Engineer: The target is NADH:FAD oxidoreductase from Burkholderia cepacia.

Target sequence: MHAGEAVQQLKKAFETVASFDFRDALSKASTPVTVVATNGPFGLAGLTCSAVCSVCDRPPTVLLCINRKSYAAGIIKSNGVLSVNWLAAGQAVISQTFAGVGSVPMEERFADKGWQTIATGAPYRMDAAVSFDCTIANIVDVGSHSVIFAEVVARNHAEECTPLIYHRRQYATTRSLAE

Starting binder: MKDLLKEIFKDLKELQEFLKKLAKLSDDEMEKEIEKLFKKYGGKFNYGDIDFPDAQSPVDTFLFNLFMTAGEVISHDQRERIRRKFYEVYEKNQ

Backbone model:
Amino acid sequence: MHAGEAVQQLKKAFETVASFDFRDALSKASTPVTVVATNGPFGLAGLTCSAVCSVCDRPPTVLLCINRKSYAAGIIKSNGVLSVNWLAAGQAVISQTFAGVGSVPMEERFADKGWQTIATGAPYRMDAAVSFDCTIANIVDVGSHSVIFAEVVARNHAEECTPLIYHRRQYATTRSLAE
Amino acid sequence: MKDLLKEIFKDLKELQEFLKKLAKLSDDEMEKEIEKLFKKYGGKFNYGDIDFPDAQSPVDTFLFNLFMTAGEVISHDQRERIRRKFYEVYEKNQ
Repeated sequence: MHAGEAVQQLKKAFETVASFDFRDALSKASTPVTVVATNGPFGLAGLTCSAVCSVCDRPPTVLLCINRKSYAAGIIKSNGVLSVNWLAAGQAVISQTFAGVGSVPMEERFADKGWQTIATGAPYRMDAAVSFDCTIANIVDVGSHSVIFAEVVARNHAEECTPLIYHRRQYATTRSLAE
Repeated sequence: MKDLLKEIFKDLKELQEFLKKLAKLSDDEMEKEIEKLFKKYGGKFNYGDIDFPDAQSPVDTFLFNLFMTAGEVISHDQRERIRRKFYEVYEKNQ
């Protein structure tokens, strides 16, 4: 039996959970908060996103999931470059701004001097906990979202900071359990 | 228009009073108030600039902005009760 046929048979046997129950359960898990940004021939854009993870280190690859209908999605895909900026605990206002709180126009979201460039031209946040400057390697659409695979071509990081976390629909941070 | 909160509410005080009002309503009264809001403004709810795994609809964008702007005037439990009712009304009107 081909592996794809076995997966299809399992899907027929089991129903997925309701969207509300899925989102409710996910709200109880913690996620690191990022801003994903791009600039290039198709324009400047960014959004707040927490659906980001590493894939592998050879080549150095991350993925992110963004809604295909978001303003930034088409611009990111068309520019072919992006930054991922894991925010520090003190940067909740940056997260809120890039999520659309206050309705700040896109260019004004990038106006302060903390936004710079390294290699691709995608703006990165200098004082973020971690920033990756990336080129897009592949895109896979799943339902309402695109999974974007991005190869890391440059990086920046702060030496000491706690991360900005989203948990139970609130901003949070971490503390060490050791010591 | 991306500035939907400013279209609905004249100022921060009006927004805060709206949240306090909703939090005190019965479930049926709250549903009616939310249905009024969707009837008048439902066509202007759009996917926003936020993409959290637990916030993936136009109503999630609206609620995020609403609660980040003025949600502190009510408790976390009250915000979650209001959020649940918004989802129920939104799902009926898809």

Analyst: All structures and binding effects here are predicted, not measured.

Engineer: The first design changes the binder's N to M at position 65 and Y to W at position 87. N65 grazes target A99, G100 and V101; Y87 touches target F20 and hydrogen-bonds to R169. Is that bad news for binding?

Analyst: No, the prediction is neutral, so the start remains the running best. M65 rests against target G100 and V101, while W87 meets target S19, F20 and R23 but loses the R169 bond. Gains and losses may cancel.

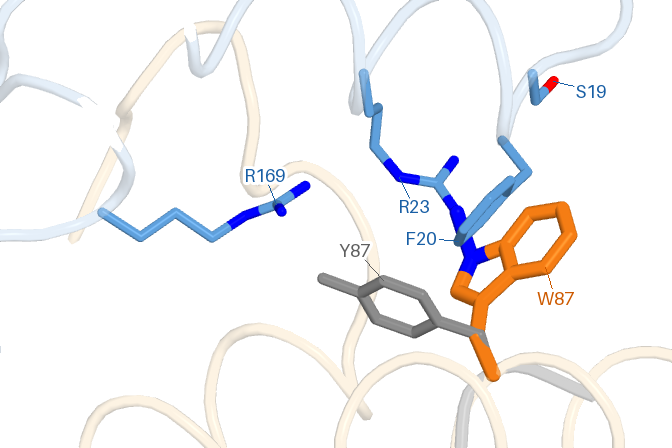
Y to W at position 87, old side chain gray and new orange, with target S19, F20, R23 and R169 in blue. In every panel, a dashed line is a polar contact in that particular model; a bond that most other predictions lack is treated as absent in the text.

Engineer: Binder I50 touches target A99. Is I to F at position 50 worth synthesizing for tighter binding?

Analyst: Probably not; predicted binding looks unchanged. The ring also touches only A99, so its bulk apparently adds little.

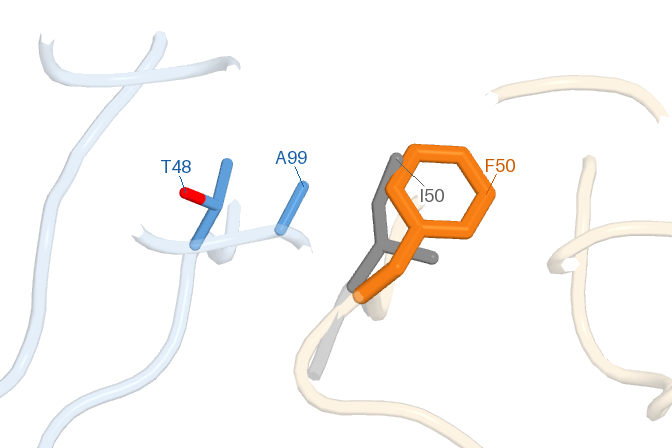
I to F at position 50, with target T48 and A99.

Engineer: Do I to V at position 50 and F to M at position 52 leave binding intact? Binder F52 nestles among target V33, T48, C49, S50 and Y166.

Analyst: Yes, essentially untouched in the model, and neither is kept. V50 still reaches target A99, and M52 meets target V33, Y166 and Y171. Flexible methionine may stand in for the ring.

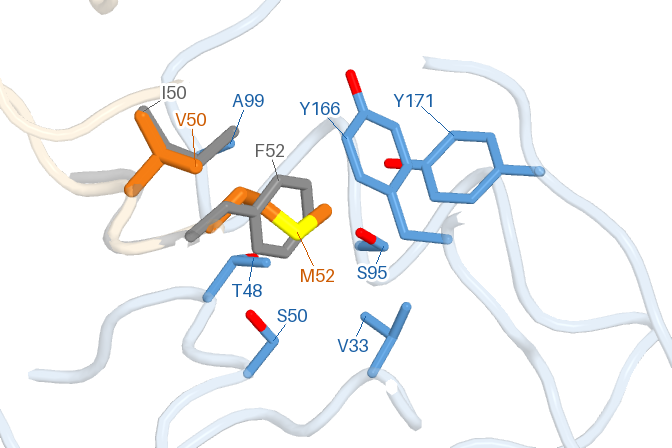
F to M at position 52 and I to V at position 50, with target V33, A99, Y166 and Y171.

Engineer: Next come D to S at position 54, S to D at position 57 and H to Y at position 76. D54 touches target R23, L26 and S27 and salt-bridges R169; S57 has no stable partner; H76 hydrogen-bonds to target R168 and Q170. Bad news?

Analyst: No, predicted binding rises slightly, making this the running best. S54 keeps only target S27, D57 salt-bridges target R23, and Y76 lies against target R168 and Q170. The new charge pair or larger ring may help, but their effects aren't separated.

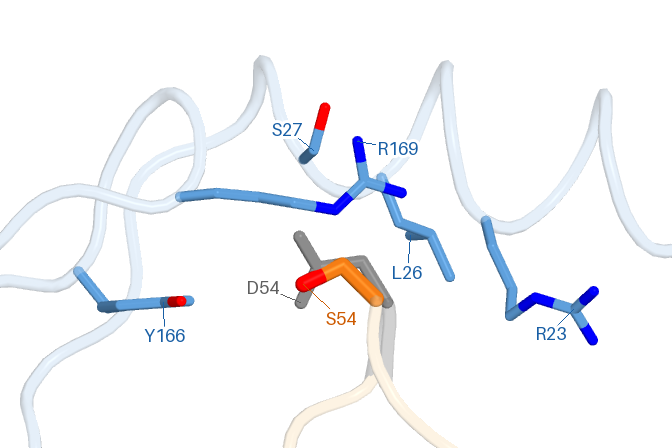
D to S at position 54, with target R23, L26, S27 and R169.

Engineer: Binder T61 has no lasting target contact. Is T to S at position 61 worth making?

Analyst: Likely yes, for a slight predicted gain, and it carries forward. S61 has no lasting contact either, so contacts don't explain this.

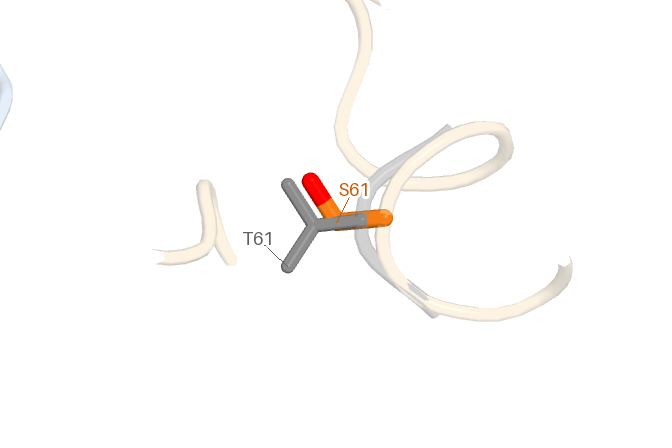
T to S at position 61, with no target residue close enough to draw.

Engineer: Does binding survive D to T at position 57 with Y to N at position 87? D57 pairs with target R23, while Y87 now touches target F20 and R23.

Analyst: Yes, and it improves slightly in the prediction, giving a new running best. T57 leans on R23 without a salt bridge; N87 touches F20 and keeps a hydrogen bond to R23. Neither the charge nor the ring seems essential.

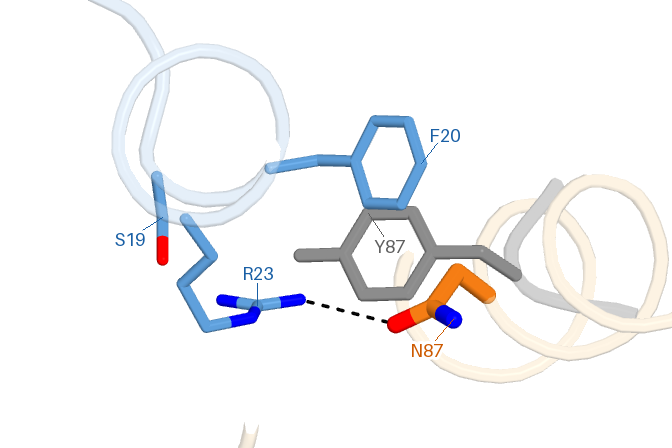
Y to N at position 87, with target S19, F20 and R23.

Engineer: Binder Y47 lies against target N67 and K69. Does Y to K at position 47 hurt?

Analyst: No, it's computed as neutral, and tyrosine stays. K47 retains only N67, suggesting the K69 contact matters little.

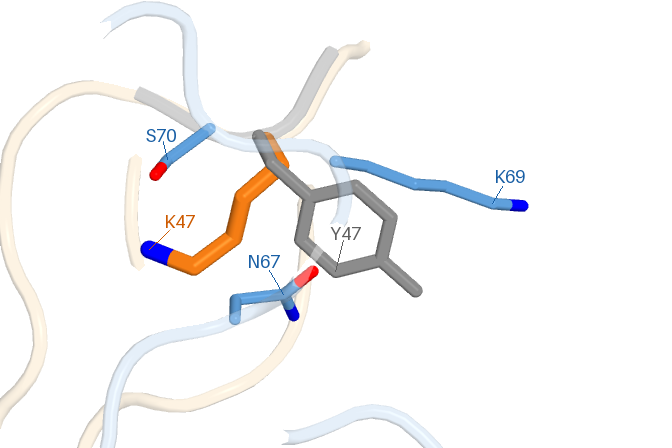
Y to K at position 47, with target N67, K69 and S70.

Engineer: Would you synthesize D to L at position 49 with T to E at position 57? D49 bonds backbone to backbone with target T48, touches A99 and salt-bridges R109; T57 touches target R23.

Analyst: Probably not; expected binding is level, so the running best stands. L49 only brushes target F98, A99 and G100, while E57 still touches R23. The contacts don't explain why losing D49's bonds is tolerated.

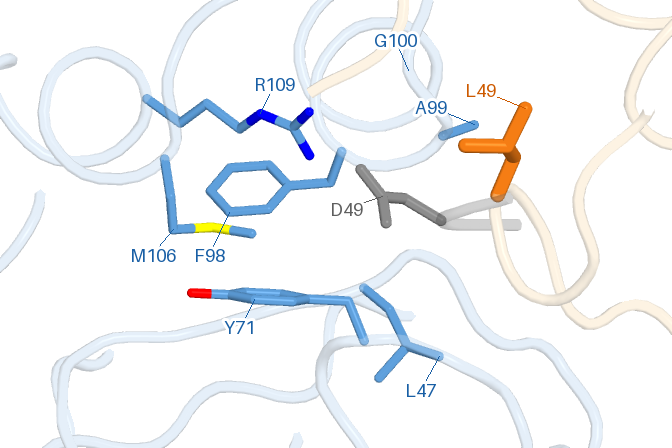
D to L at position 49, with target F98, A99, G100 and R109.

Engineer: Binder N65 skims target G100, V101 and G102. Does N to Y at position 65 preserve binding?

Analyst: The prediction says it probably impairs it, so asparagine stays. Y65 hydrogen-bonds to target A99's backbone and presses on G100 and V101. However, binder Y76 loses its bond to target R168, so the ring may shift the binder.

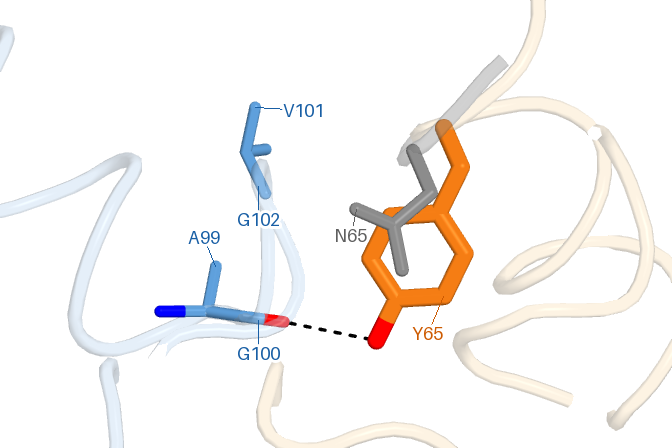
N to Y at position 65, with target A99, G100, V101 and G102.

Engineer: Binder A55 has no consistent target contact. Is A to I at position 55 bad news?

Analyst: No, good news: predicted binding rises, and this becomes the running best. I55 reaches target Y166, plausibly extending the hydrophobic cluster that binder F52 and F64 form around that ring.

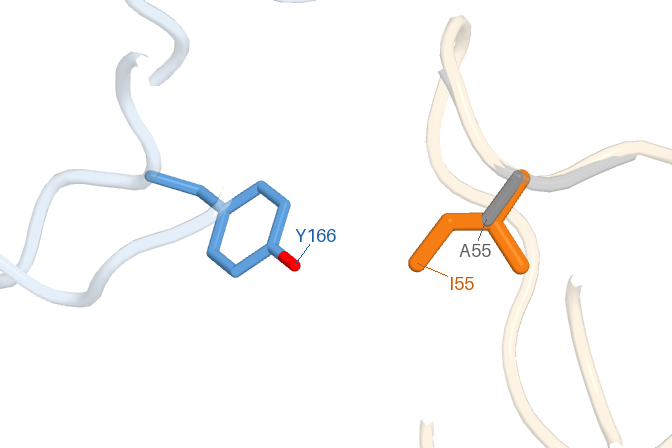
A to I at position 55, with target Y166.

Engineer: Is F to L at position 52 with N to H at position 65 worth making? F52 fills its site between target V33 and Y166; N65 skims the target's G100 loop.

Analyst: No, it's predicted to bind far worse and is dropped. L52 keeps target C49, S50 and Y166 but loses V33 and T48. H65 makes the same contacts as tyrosine there. An underfilled site and bulk at 65 could both contribute.

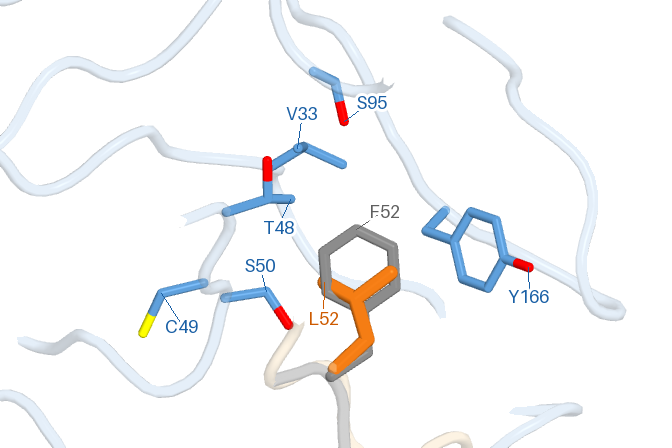
F to L at position 52, with target V33, T48, C49, S50 and Y166.

Engineer: Does I to M at position 55, which touches target Y166, leave binding intact?

Analyst: Not quite; modelled binding slips slightly, so isoleucine stays. M55 still reaches Y166, but a stiffer, branched side chain may fit better.

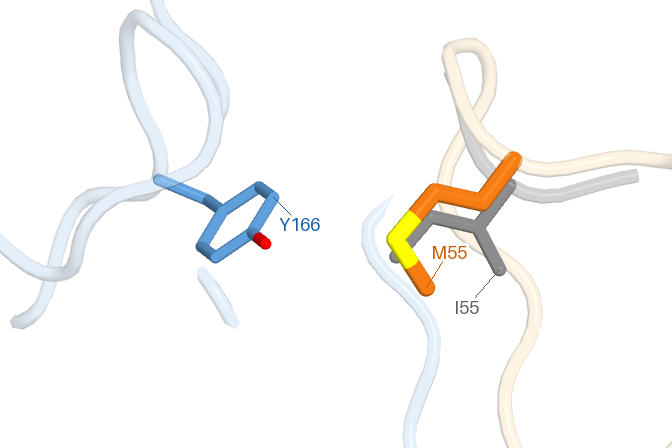
I to M at position 55, with target Y166.

Engineer: Take S to F at position 54 with V to G at position 73. S54 touches target S27; V73 has no steady target partner. Does binding suffer?

Analyst: Yes, heavily in the prediction, and both are discarded. F54 spreads over target R23, L26, S27, Y166 and R169, while binder I55 loses Y166. The ring may displace I55, or G73, still without a target contact, may loosen its loop.

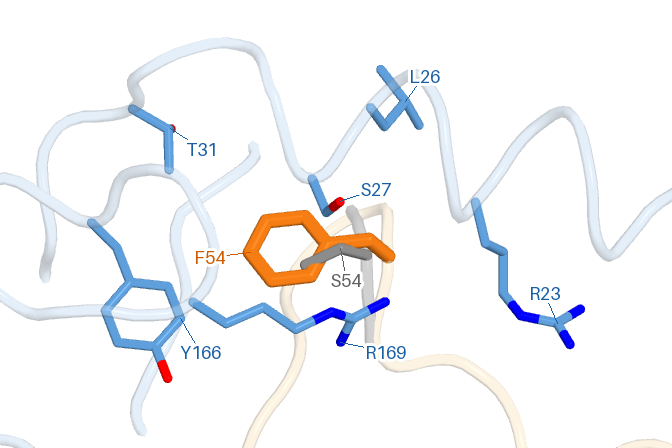
S to F at position 54, with target R23, L26, S27, Y166 and R169.

Engineer: Is P to M at position 53 with E to W at position 80 worth synthesizing? P53 touches target L26, and E80 salt-bridges target R169.

Analyst: No, it's expected to bind worse, so the running best holds. M53 adds target T31, S50 and A51, while W80 trades R169 for target F20 and D24. Losing proline's rigidity or the salt bridge may outweigh those additions.

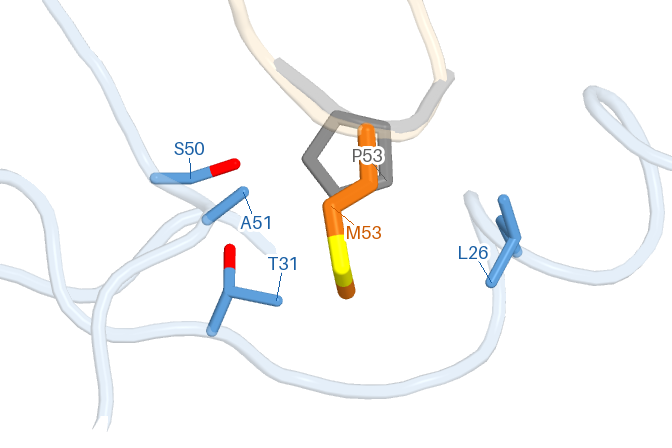
P to M at position 53, with target L26, T31, S50 and A51.

Engineer: Does binding withstand L to E at position 12 with I to F at position 50? L12 has no stable target contact; I50 touches target A99.

Analyst: Yes, predicted binding is essentially untouched, and neither is adopted. E12 finds no target partner, and F50 touches target T48 and A99. Binder D49 swaps its usual partners for target S70 and Y71, suggesting this stretch can rearrange.

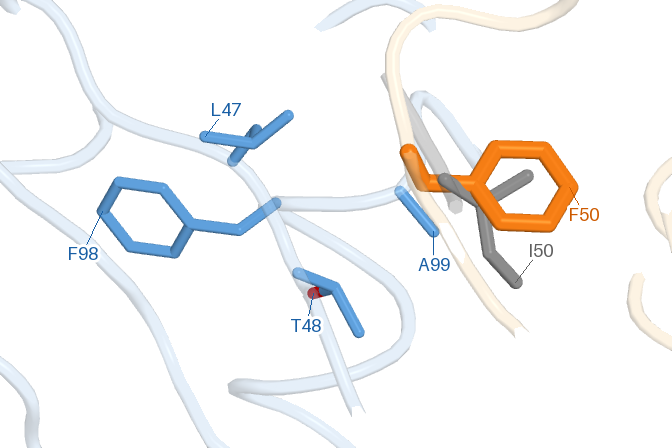
I to F at position 50, with target L47, T48, F98 and A99.

Engineer: Which design is best overall?

Analyst: The one carrying S54, I55, T57, S61, Y76 and N87. It has a confidently modelled interface and is predicted to bind far better than the start.

Final binder: MKDLLKEIFKDLKELQEFLKKLAKLSDDEMEKEIEKLFKKYGGKFNYGDIDFPSIQTPVDSFLFNLFMTAGEVISYDQRERIRRKFNEVYEKNQ

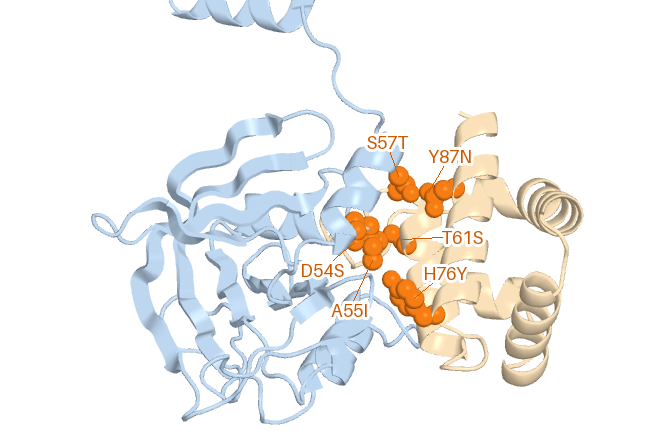
The final complex, target pale blue and binder pale orange, with side chains that differ from the start as orange spheres.

Engineer: What does this target want from a binder?

Analyst: The predictions favor a loop that hydrogen-bonds through binder D51 to the backbone of target T48 and S50, with hydrophobic binder F52, I55 and F64 around target Y166. Isoleucine at 55 is the clearest single gain; D51 and F64 are supported by contacts alone.

They also favor the binder's small polar S54, T57 and N87 along the target's R23 helix, and aromatic Y76 beside target R168, though these arrive in combinations. Binder positions 47, 49 and 50 tolerate the substitutions tried.

Keep binder P53 and the E80 salt bridge to target R169, and avoid rings at 54 and 65, leucine at 52 and glycine at 73, remembering that most of these warnings come from paired mutations. Extra contacts alone don't ensure tighter predicted binding.